The target is the GrdX protein from an unclassified Aminobacterium.

Target sequence: MRILSNNPRVISAFSQAESIKGSASLVLEFARKYIHVGFVLFAHPLAGNARLCRNPYRSVVLDGPQNEVCARSVLWIDDAIERLSRGQFDSDIAKQDDYSFIDYDLLLSTIRLNIT

Starting nanobody, numbered sequentially along the chain: QVQLQESGGGLVQAGGSLRLSCAASGRTDSIQVMGWFRKAPGKEREFVAAIDYLVDTIYYADSVKGRFAFSRDNAKNTVYLQMNSLKPEDTAVYYCVALEVIYSKDSEDEISLYWGQGTQVTVSS

Predicted starting complex, target first:
């Protein structure tokens, strides 16, 4: 299991998470590169809430490569990148803690639903 | 930039062995994933084997587990793929791949994907 994130709350909670210094769009670009070397998304990066496009924090969970490049993951990551490109992230400092928690909570849900 | 050069391909009879090499040159100290893909005529490009240096884990495709062994020589910036018990279905162009991650102090981090030019492996019956 591989976690990619720009969210300090996620980095503090998961010692093996890869910390990415940059925007939520950069986190998705990292994920896209890993997908093209065979990693697989646990879920669509924008699953849960359509308003996630404004959240400046993004966390993505990948499984290691075992098969050909996953077509579903390519479709999901490209869709997510496109959706984030259409808007602007909310830079309101007063909302940062809430945004950080929302991203973290969705990450936990994604992990919980995909661990067997 | 990173340049990848594969070598070690060739023609071998079924049941034989080959060892592929991939030498990385240029900026090699930031490579985080390194491995092998293959492309056979009429088939999609498929994953073969890779190392993820961050978690120190080697991955193999199901079709090659137990037959292929991945190894590395960090002093030469080279990875190897020992291919044993070769089958005609292993016939493909084998590509080295590398994922470079650069962690910046003052700007955004960067990620780049590099491919070699490929080496042909042909396994005859």
């Amino acid at each position: 299991m591989r976690i990619l994130s720009n969210n300090p709350r996620v980095i503090s909670a998961f010692s093996q998470a890869e910390s990415i210094k940059g925007s939520a769009s950069l986190v998705l670009e990292f994920a896209r590169k890993y997908i093209h070397v065979g990693f697989v998304l646990f879920a669509h990066p924008l699953a849960g809430n359509a308003r996630l496009c404004r959240n400046p924090y993004r966390s993505v969970v990948l499984d290691g490569p075992q098969n050909e490049v996953c077509a579903r993951s390519v479709l999901w990551i490209d869709d997510a990148i496109e959706r984030l490109s259409r808007g602007q992230f909310d830079s309101d400092i007063a909302k940062q803690d809430d945004y950080s928690f929302i991203d973290y909570d969705l990450l936990l849900s994604t992990i919980r639903l995909n661990i067997t | 930039q990173v340049q990848l050069q594969e070598s070690g391909g060739g023609l071998v009879q079924a049941g034989g062995s080959l060892r592929l090499s991939c030498a990385a040159s240029g900026r090699t100290d930031s490579i985080q994933v390194m491995g092998w893909f293959r492309k056979a005529p009429g088939k999609e490009r498929e994953f073969v084997a890779a190392i993820d240096y961050l978690v120190d884990t080697i991955y193999y495709a199901d079709s090659v587990k137990g037959r292929f062994a991945f190894s590395r020589d960090n002093a030469k910036n080279t990875v190897y793929l020992q291919m044993n018990s070769l089958k005609p279905e292993d016939t493909a162009v084998y590509y080295c791949v590398a994922l470079e991650v650069i962690y910046s102090k003052d700007s955004e981090d960067e990620i780049s994907l590099y491919w070699g030019q490929g080496t042909q492996v042909t396994v005859s019956s």

The structures and the verdicts on binding below were all computed by structure prediction; none of them was measured.

## Round 1: Q32E + L54F

Q32E in CDR1 and L54F in CDR2 went into the starting nanobody together, and the pair was predicted to bind far worse. The start stayed the working design. There, the binder's Q32 made only slight contact with the target's R2, E18 and Y34, while L54 rested against R2 and E18. With both mutations, the model no longer placed either residue dependably. One plausible reason is that E32 brings a negative charge near the target's E18, but this round can't separate the two changes.

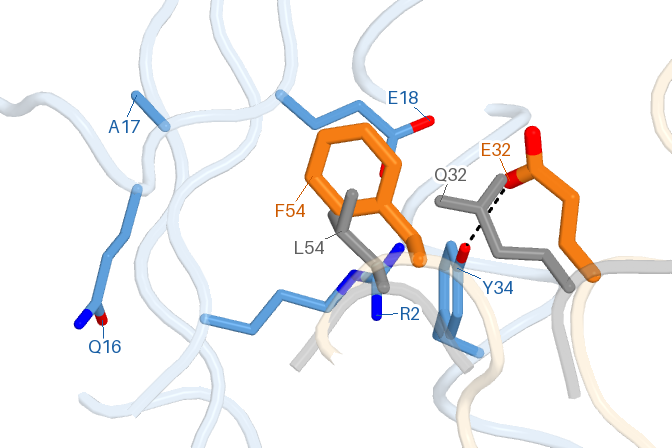
Close-up of Q32E and L54F on the binder, with target residues R2, Q16, A17, E18 and Y34; old side chains are gray, new ones orange and the target's residues blue. In every panel, a dashed line is a polar contact in that particular model; only those that persist from model to model count as bonds in the text.

## Round 2: Q32E

Q32E was then tried alone on the same working design. It was predicted to be very damaging, so it was dropped. The light contacts of Q32 with the target's R2, E18 and Y34 gave way to a model with no trustworthy placement. This isolates the mutation: glutamate at 32 is enough to spoil the prediction without any change at 54. Glutamine and glutamate are nearly the same size, so the added negative charge, close to E18, is the likely problem.

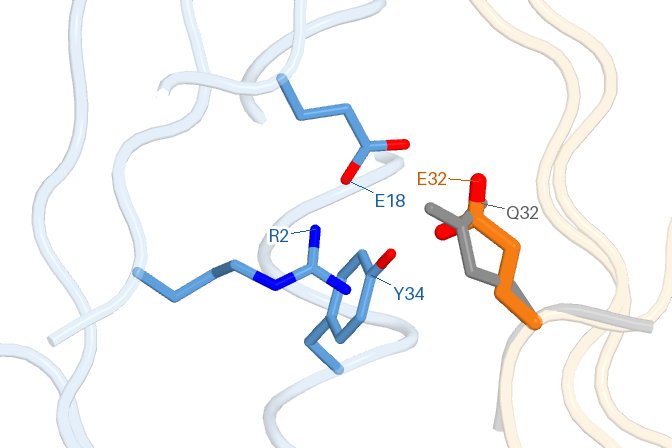
Close-up of Q32E, with the variant laid onto the earlier design's pose, and target residues R2, E18 and Y34.

## Round 3: L54F + K105E

This round combined L54F in CDR2 with K105E in CDR3. The pair was predicted to bind better, and it became the working design. F54 still touched the target's R2 and E18, and now reached Q16 and A17 as well. At 105, the backbone hydrogen bond to the target's K21 was the same before and after. The larger aromatic ring probably covers more of the surface around R2 and E18, though the gain belongs to the pair, and K105E may have contributed in a way the contacts don't show.

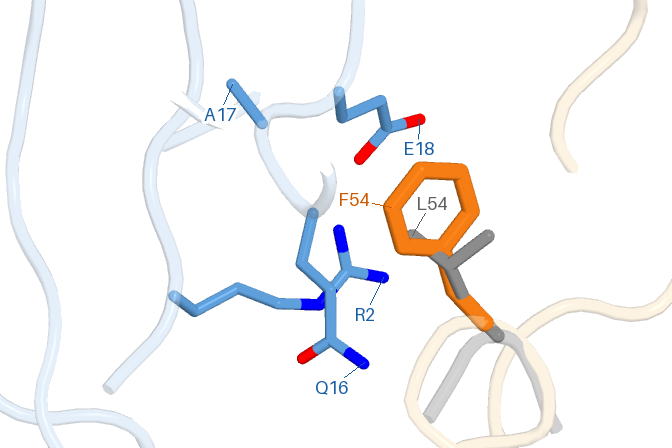
Close-up of L54F, with target residues R2, Q16, A17 and E18.

## Round 4: D109M

The mutation here was D109M, in CDR3, and the modelled interaction became much weaker. The working design kept D109. That aspartate paired with the target's K21 backbone to backbone, added a hydrogen bond from its side chain to the K21 backbone, and lay against K21 and F30. With M109, no dependable pose remained. Methionine's nonpolar side chain can't replace the aspartate's hydrogen bond, which probably explains much of the loss.

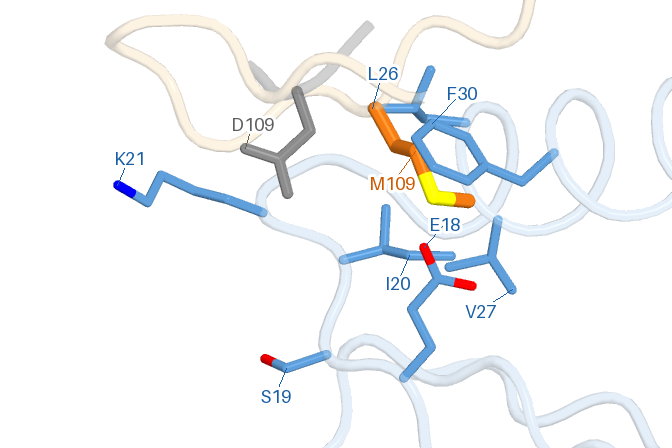
Close-up of D109M, with the variant laid onto the earlier design's pose, and target residues E18, S19, I20, K21, L26, V27 and F30.

## Round 5: V97I + L99M

Two CDR3 mutations, V97I and L99M, were made together. A large predicted loss followed, and neither was kept. Yet the local contacts looked healthy: I97 sat more firmly against the target's V37 than V97 had, and M99 still met K33, Y34 and V37, as L99 did. Elsewhere, the binder's E108 lost a hydrogen bond to the backbone of S23. The contacts don't convincingly explain so large a drop, nor do they say which mutation caused it.

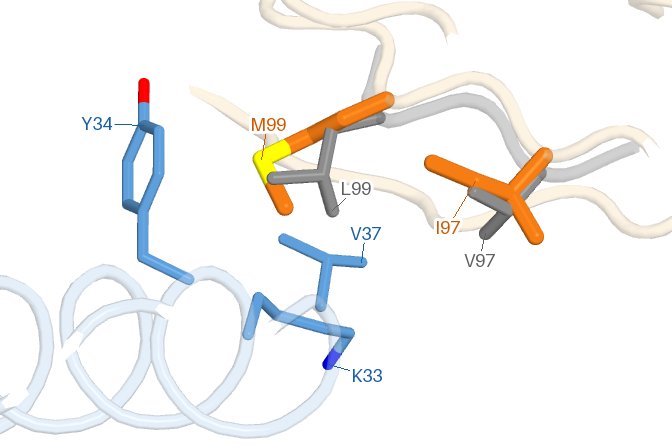
Close-up of V97I and L99M, with target residues K33, Y34 and V37.

## Round 6: V33A + V55H

V33A in CDR1 was paired with V55H in CDR2. Together they were predicted to impair binding severely, and the working design stood. Before, V33 nestled against the target's Y34 and F39, while V55 had only passing contact with R2 and Q16. Afterwards, neither position had a reliable placement. Alanine is smaller than valine and would fill less space beside Y34 and F39, but the histidine could equally be to blame.

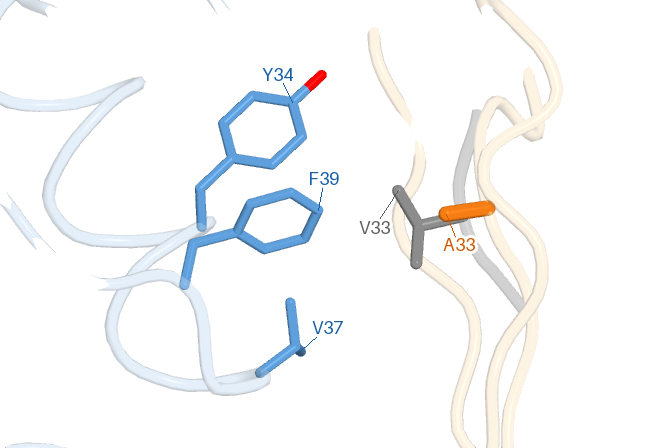
Close-up of V33A, with the variant laid onto the earlier design's pose, and target residues Y34, V37 and F39.

## Round 7: S104G

S104G changed a single CDR3 residue. It was predicted to bind far worse and was not carried forward. S104 held the target's K21 through a hydrogen bond from its own backbone, and the glycine variant gave no pose to rely on. Since glycine also has a backbone, the missing side chain matters indirectly at most. Glycine's extra flexibility may have loosened the loop.

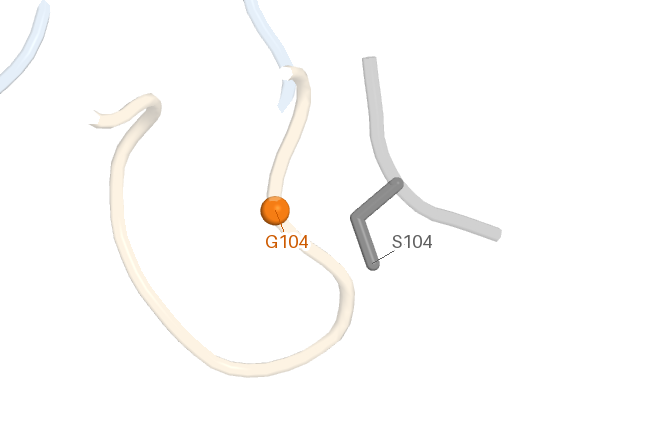
Close-up of S104G, with the variant laid onto the earlier design's pose; no target residue is close enough to be drawn.

## Round 8: D109Y

Position 109 came up again, this time as D109Y. The change was predicted to be highly damaging, and D109 stayed. The aspartate's backbone pairing with the target's K21, its side-chain hydrogen bond to the K21 backbone and its contact with F30 all lacked a dependable counterpart in the variant. Tyrosine is polar at its tip but far bulkier than aspartate, so size may be the obstacle here.

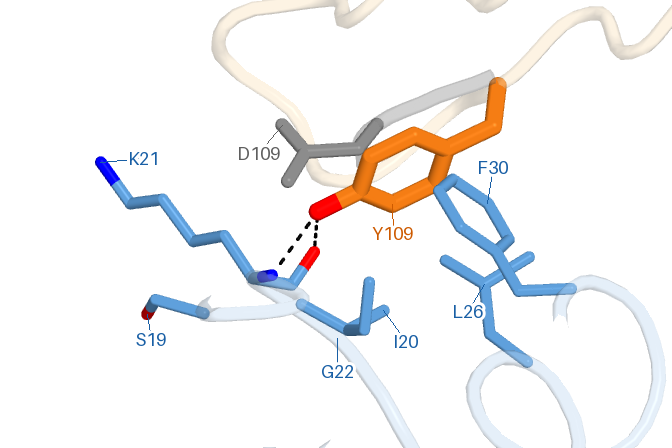
Close-up of D109Y, with target residues S19, I20, K21, G22, L26 and F30.

## Round 9: D109K

D109K put a long, positively charged side chain at the same spot. Predicted binding fell sharply, and the working design was unchanged. The same set of aspartate contacts, to the target's K21 and F30, was at stake, and again the model offered no firm placement. Lysine reverses the charge right beside the target's own K21, so repulsion is a reasonable suspect.

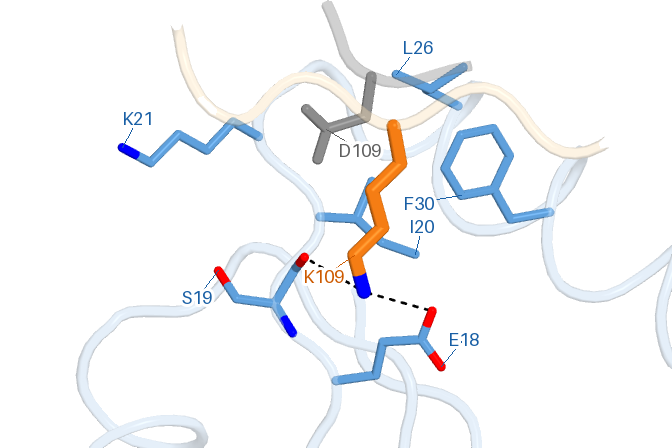
Close-up of D109K, with target residues E18, S19, I20, K21, L26 and F30.

## Round 10: D109R + I111R

Two arginines entered CDR3 at once, D109R and I111R. The double mutant was expected to bind much worse, and it was set aside. D109 had its hydrogen bonds to the target's K21, and I111 lay against F30, K33 and Y34. Neither arginine was placed with any confidence. Both add positive charge near target lysines, which probably hurts, but the round doesn't show how much each one cost.

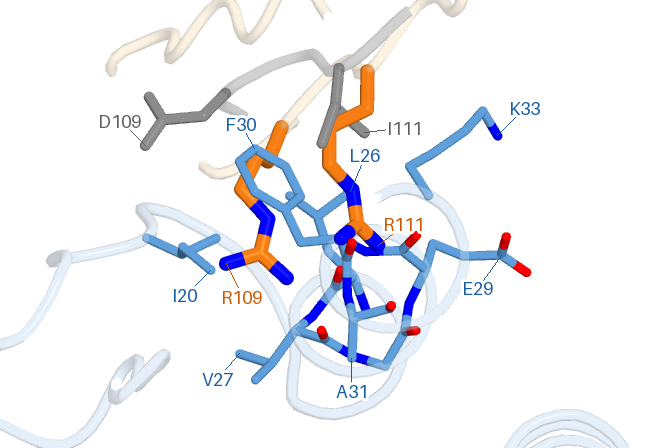
Close-up of D109R and I111R, with the variant laid onto the earlier design's pose, and target residues I20, L26, V27, L28, E29, F30, A31 and K33.

## Round 11: Y103R

Y103R, also in CDR3, was a single mutation. It was predicted to improve binding and became the new working design. Y103 had touched the target's E18 and shared a hydrogen bond with it. R103 kept the contact, formed a salt bridge with E18 and added a side-chain hydrogen bond to the backbone of S19. Q32 also gained a hydrogen bond to Y34, and V55 settled against R2, while V33 lost its contact with F39. Opposite charges at 103 and E18 are the simplest explanation.

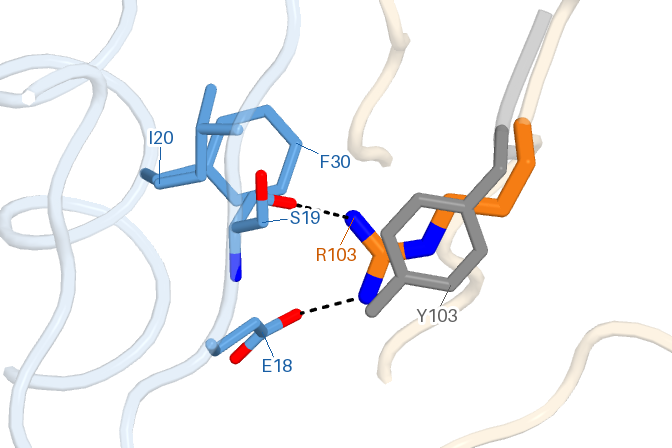
Close-up of Y103R, with target residues E18, S19, I20 and F30.

## Round 12: F54A

F54A removed the aromatic ring from CDR2. The variant was predicted to bind worse, so F54 remained. The phenylalanine had covered the target's R2, A17 and E18, whereas A54 only grazed R2. Elsewhere, L113 picked up contact with V37 as L99 lost it. Alanine is probably just too small to fill this part of the interface.

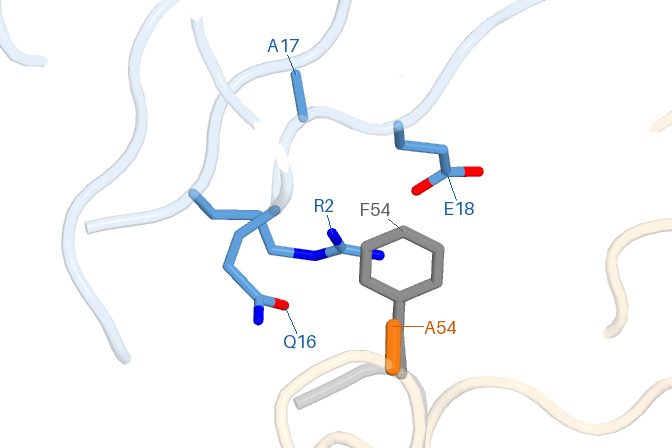
Close-up of F54A, with target residues R2, Q16, A17 and E18.

## Round 13: Y59Q

Y59Q, in CDR2, swapped an aromatic residue for a polar one. It brought a predicted loss, and the working design kept Y59. The tyrosine had lain against the target's G64 and P65; Q59 held on to P65 only. Contacts from D52 to F39, V55 to R2 and L99 to V37 went too. An aromatic ring likely suits the glycine-proline surface better than glutamine's slimmer polar chain.

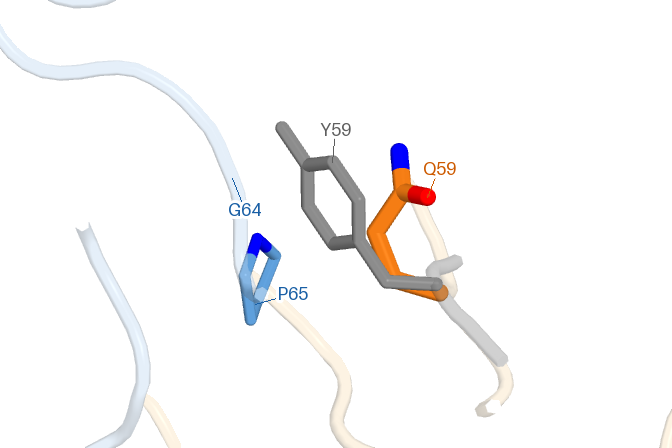
Close-up of Y59Q, with target residues G64 and P65.

## Round 14: F54R + E108Y

F54R in CDR2 was joined by E108Y in CDR3. The modelled interaction got much weaker, and both were rejected. R54 kept contact with the target's R2 and E18 and made side-chain hydrogen bonds to the backbones of Q16 and A17, but it also sat near R2 with the same charge. Y108 still met G22 and L26, as E108 had. R103 lost its packing against E18, and V55 its contact with R2. Repulsion between R54 and R2 may outweigh the new hydrogen bonds, though E108Y can't be cleared.

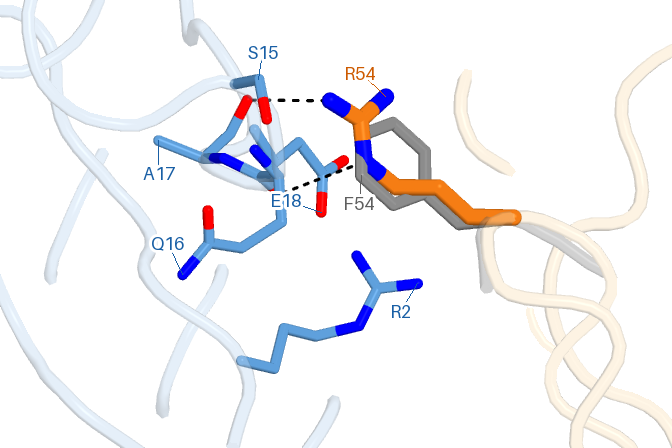
Close-up of F54R, with target residues R2, S15, Q16, A17 and E18.

## Round 15: S104A

S104A returned to the CDR3 serine. It was predicted to be tolerated, with binding about the same, so the working design was left as it was. The backbone hydrogen bond to the target's K21 was there before and after. Serine's hydroxyl therefore seems dispensable, which fits the idea that glycine's flexibility was the trouble at this position.

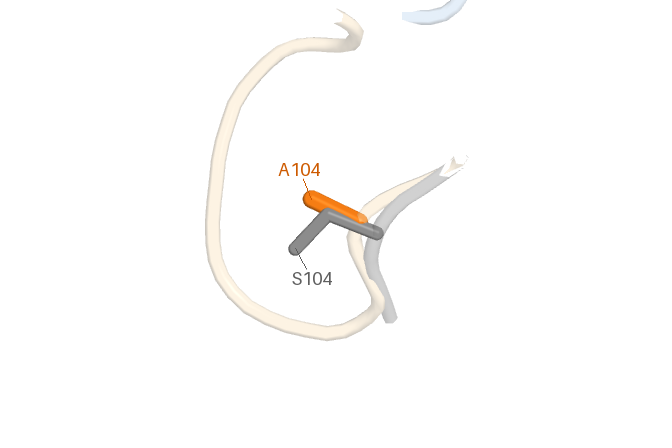
Close-up of S104A; no target residue is close enough to be drawn.

## Round 16: F54R + R103Y

Here F54R came with R103Y, which restored the tyrosine of the starting nanobody. The combination was predicted to bind far worse and was discarded. R54 again lay close to the target's R2 while hydrogen bonding to the backbones of Q16 and A17. Y103 kept a hydrogen bond to E18 but gave up the salt bridge and the link to S19. Q32 lost its hydrogen bonds to E18 and Y34. Tyrosine at 103 had supported a working design before, so F54R probably carries much of the damage, with like charges the likely reason.

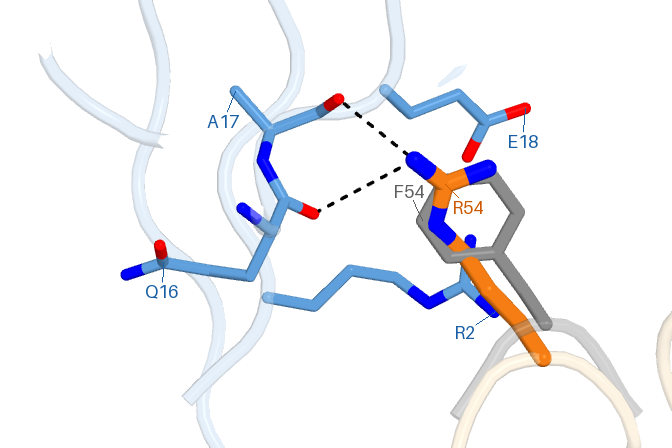
Close-up of F54R, with target residues R2, Q16, A17 and E18.

## Round 17: R103D + E110S

R103D and E110S were both CDR3 mutations. Together they were predicted to impair binding, and the working design held. R103's salt bridge with the target's E18 and its hydrogen bond to the S19 backbone disappeared, and D103 found no steady partner. Position 110 brushed F30 either way. Small gains elsewhere, such as D52 against R2, didn't compensate. Aspartate would face E18 with the same charge, a likely cause, although E110S was not tested alone.

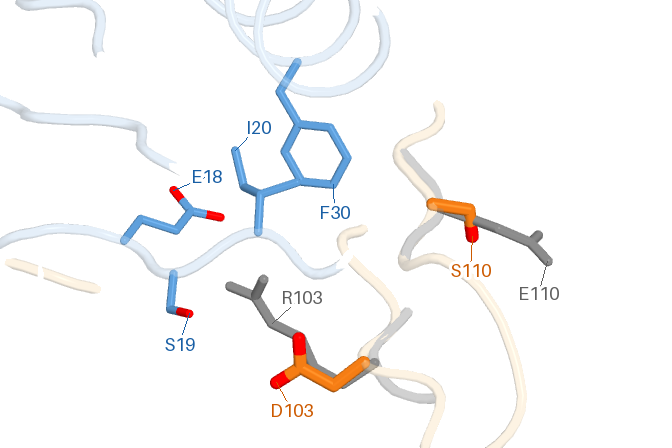
Close-up of R103D and E110S, with target residues E18, S19, I20 and F30.

## Where it ended up

The best design overall was the one from round 11, which carries L54F, K105E and Y103R. It was predicted to bind far better than the start.

Final sequence: QVQLQESGGGLVQAGGSLRLSCAASGRTDSIQVMGWFRKAPGKEREFVAAIDYFVDTIYYADSVKGRFAFSRDNAKNTVYLQMNSLKPEDTAVYYCVALEVIRSEDSEDEISLYWGQGTQVTVSS

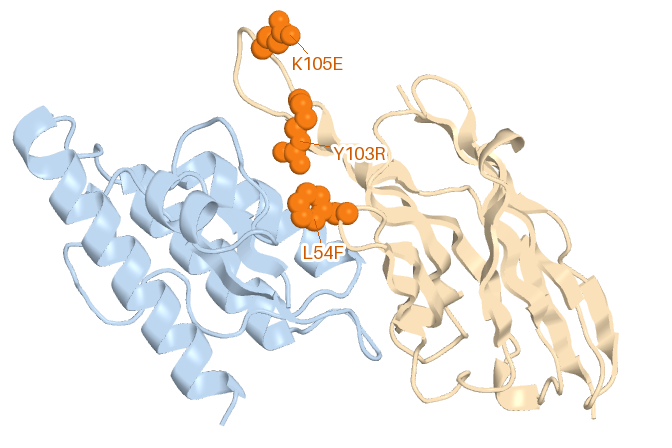
The whole final complex, with the target in pale blue, the binder in pale orange and the side chains that differ from the start as orange spheres.

## What this target wants from a binder

The predictions favor a CDR3 that runs along the target's K21 with its backbone, anchored by aspartate at 109. Methionine, tyrosine and lysine each failed there alone, and arginine failed alongside I111R, so a short, acidic side chain looks necessary. At 104, alanine serves as well as serine, but glycine is best avoided.

Near the target's E18, position 103 favors a positive charge. Tyrosine is a weaker option, and aspartate looked poor, though only in a pair. Position 32 should stay neutral, since glutamate alone was very damaging.

At 54, beside R2, a large aromatic side chain is favored: alanine was worse, and arginine failed in both pairs that included it. Position 59 favors tyrosine over glutamine against G64 and P65.

The greasy residues facing F30, Y34 and V37, such as V97, L99 and I111, are safest left alone. Their changes came only in damaging pairs, so the blame there is unsettled. F37, F47 and D52, which forms a salt bridge with R2, also belong to the modelled interface, but were never varied.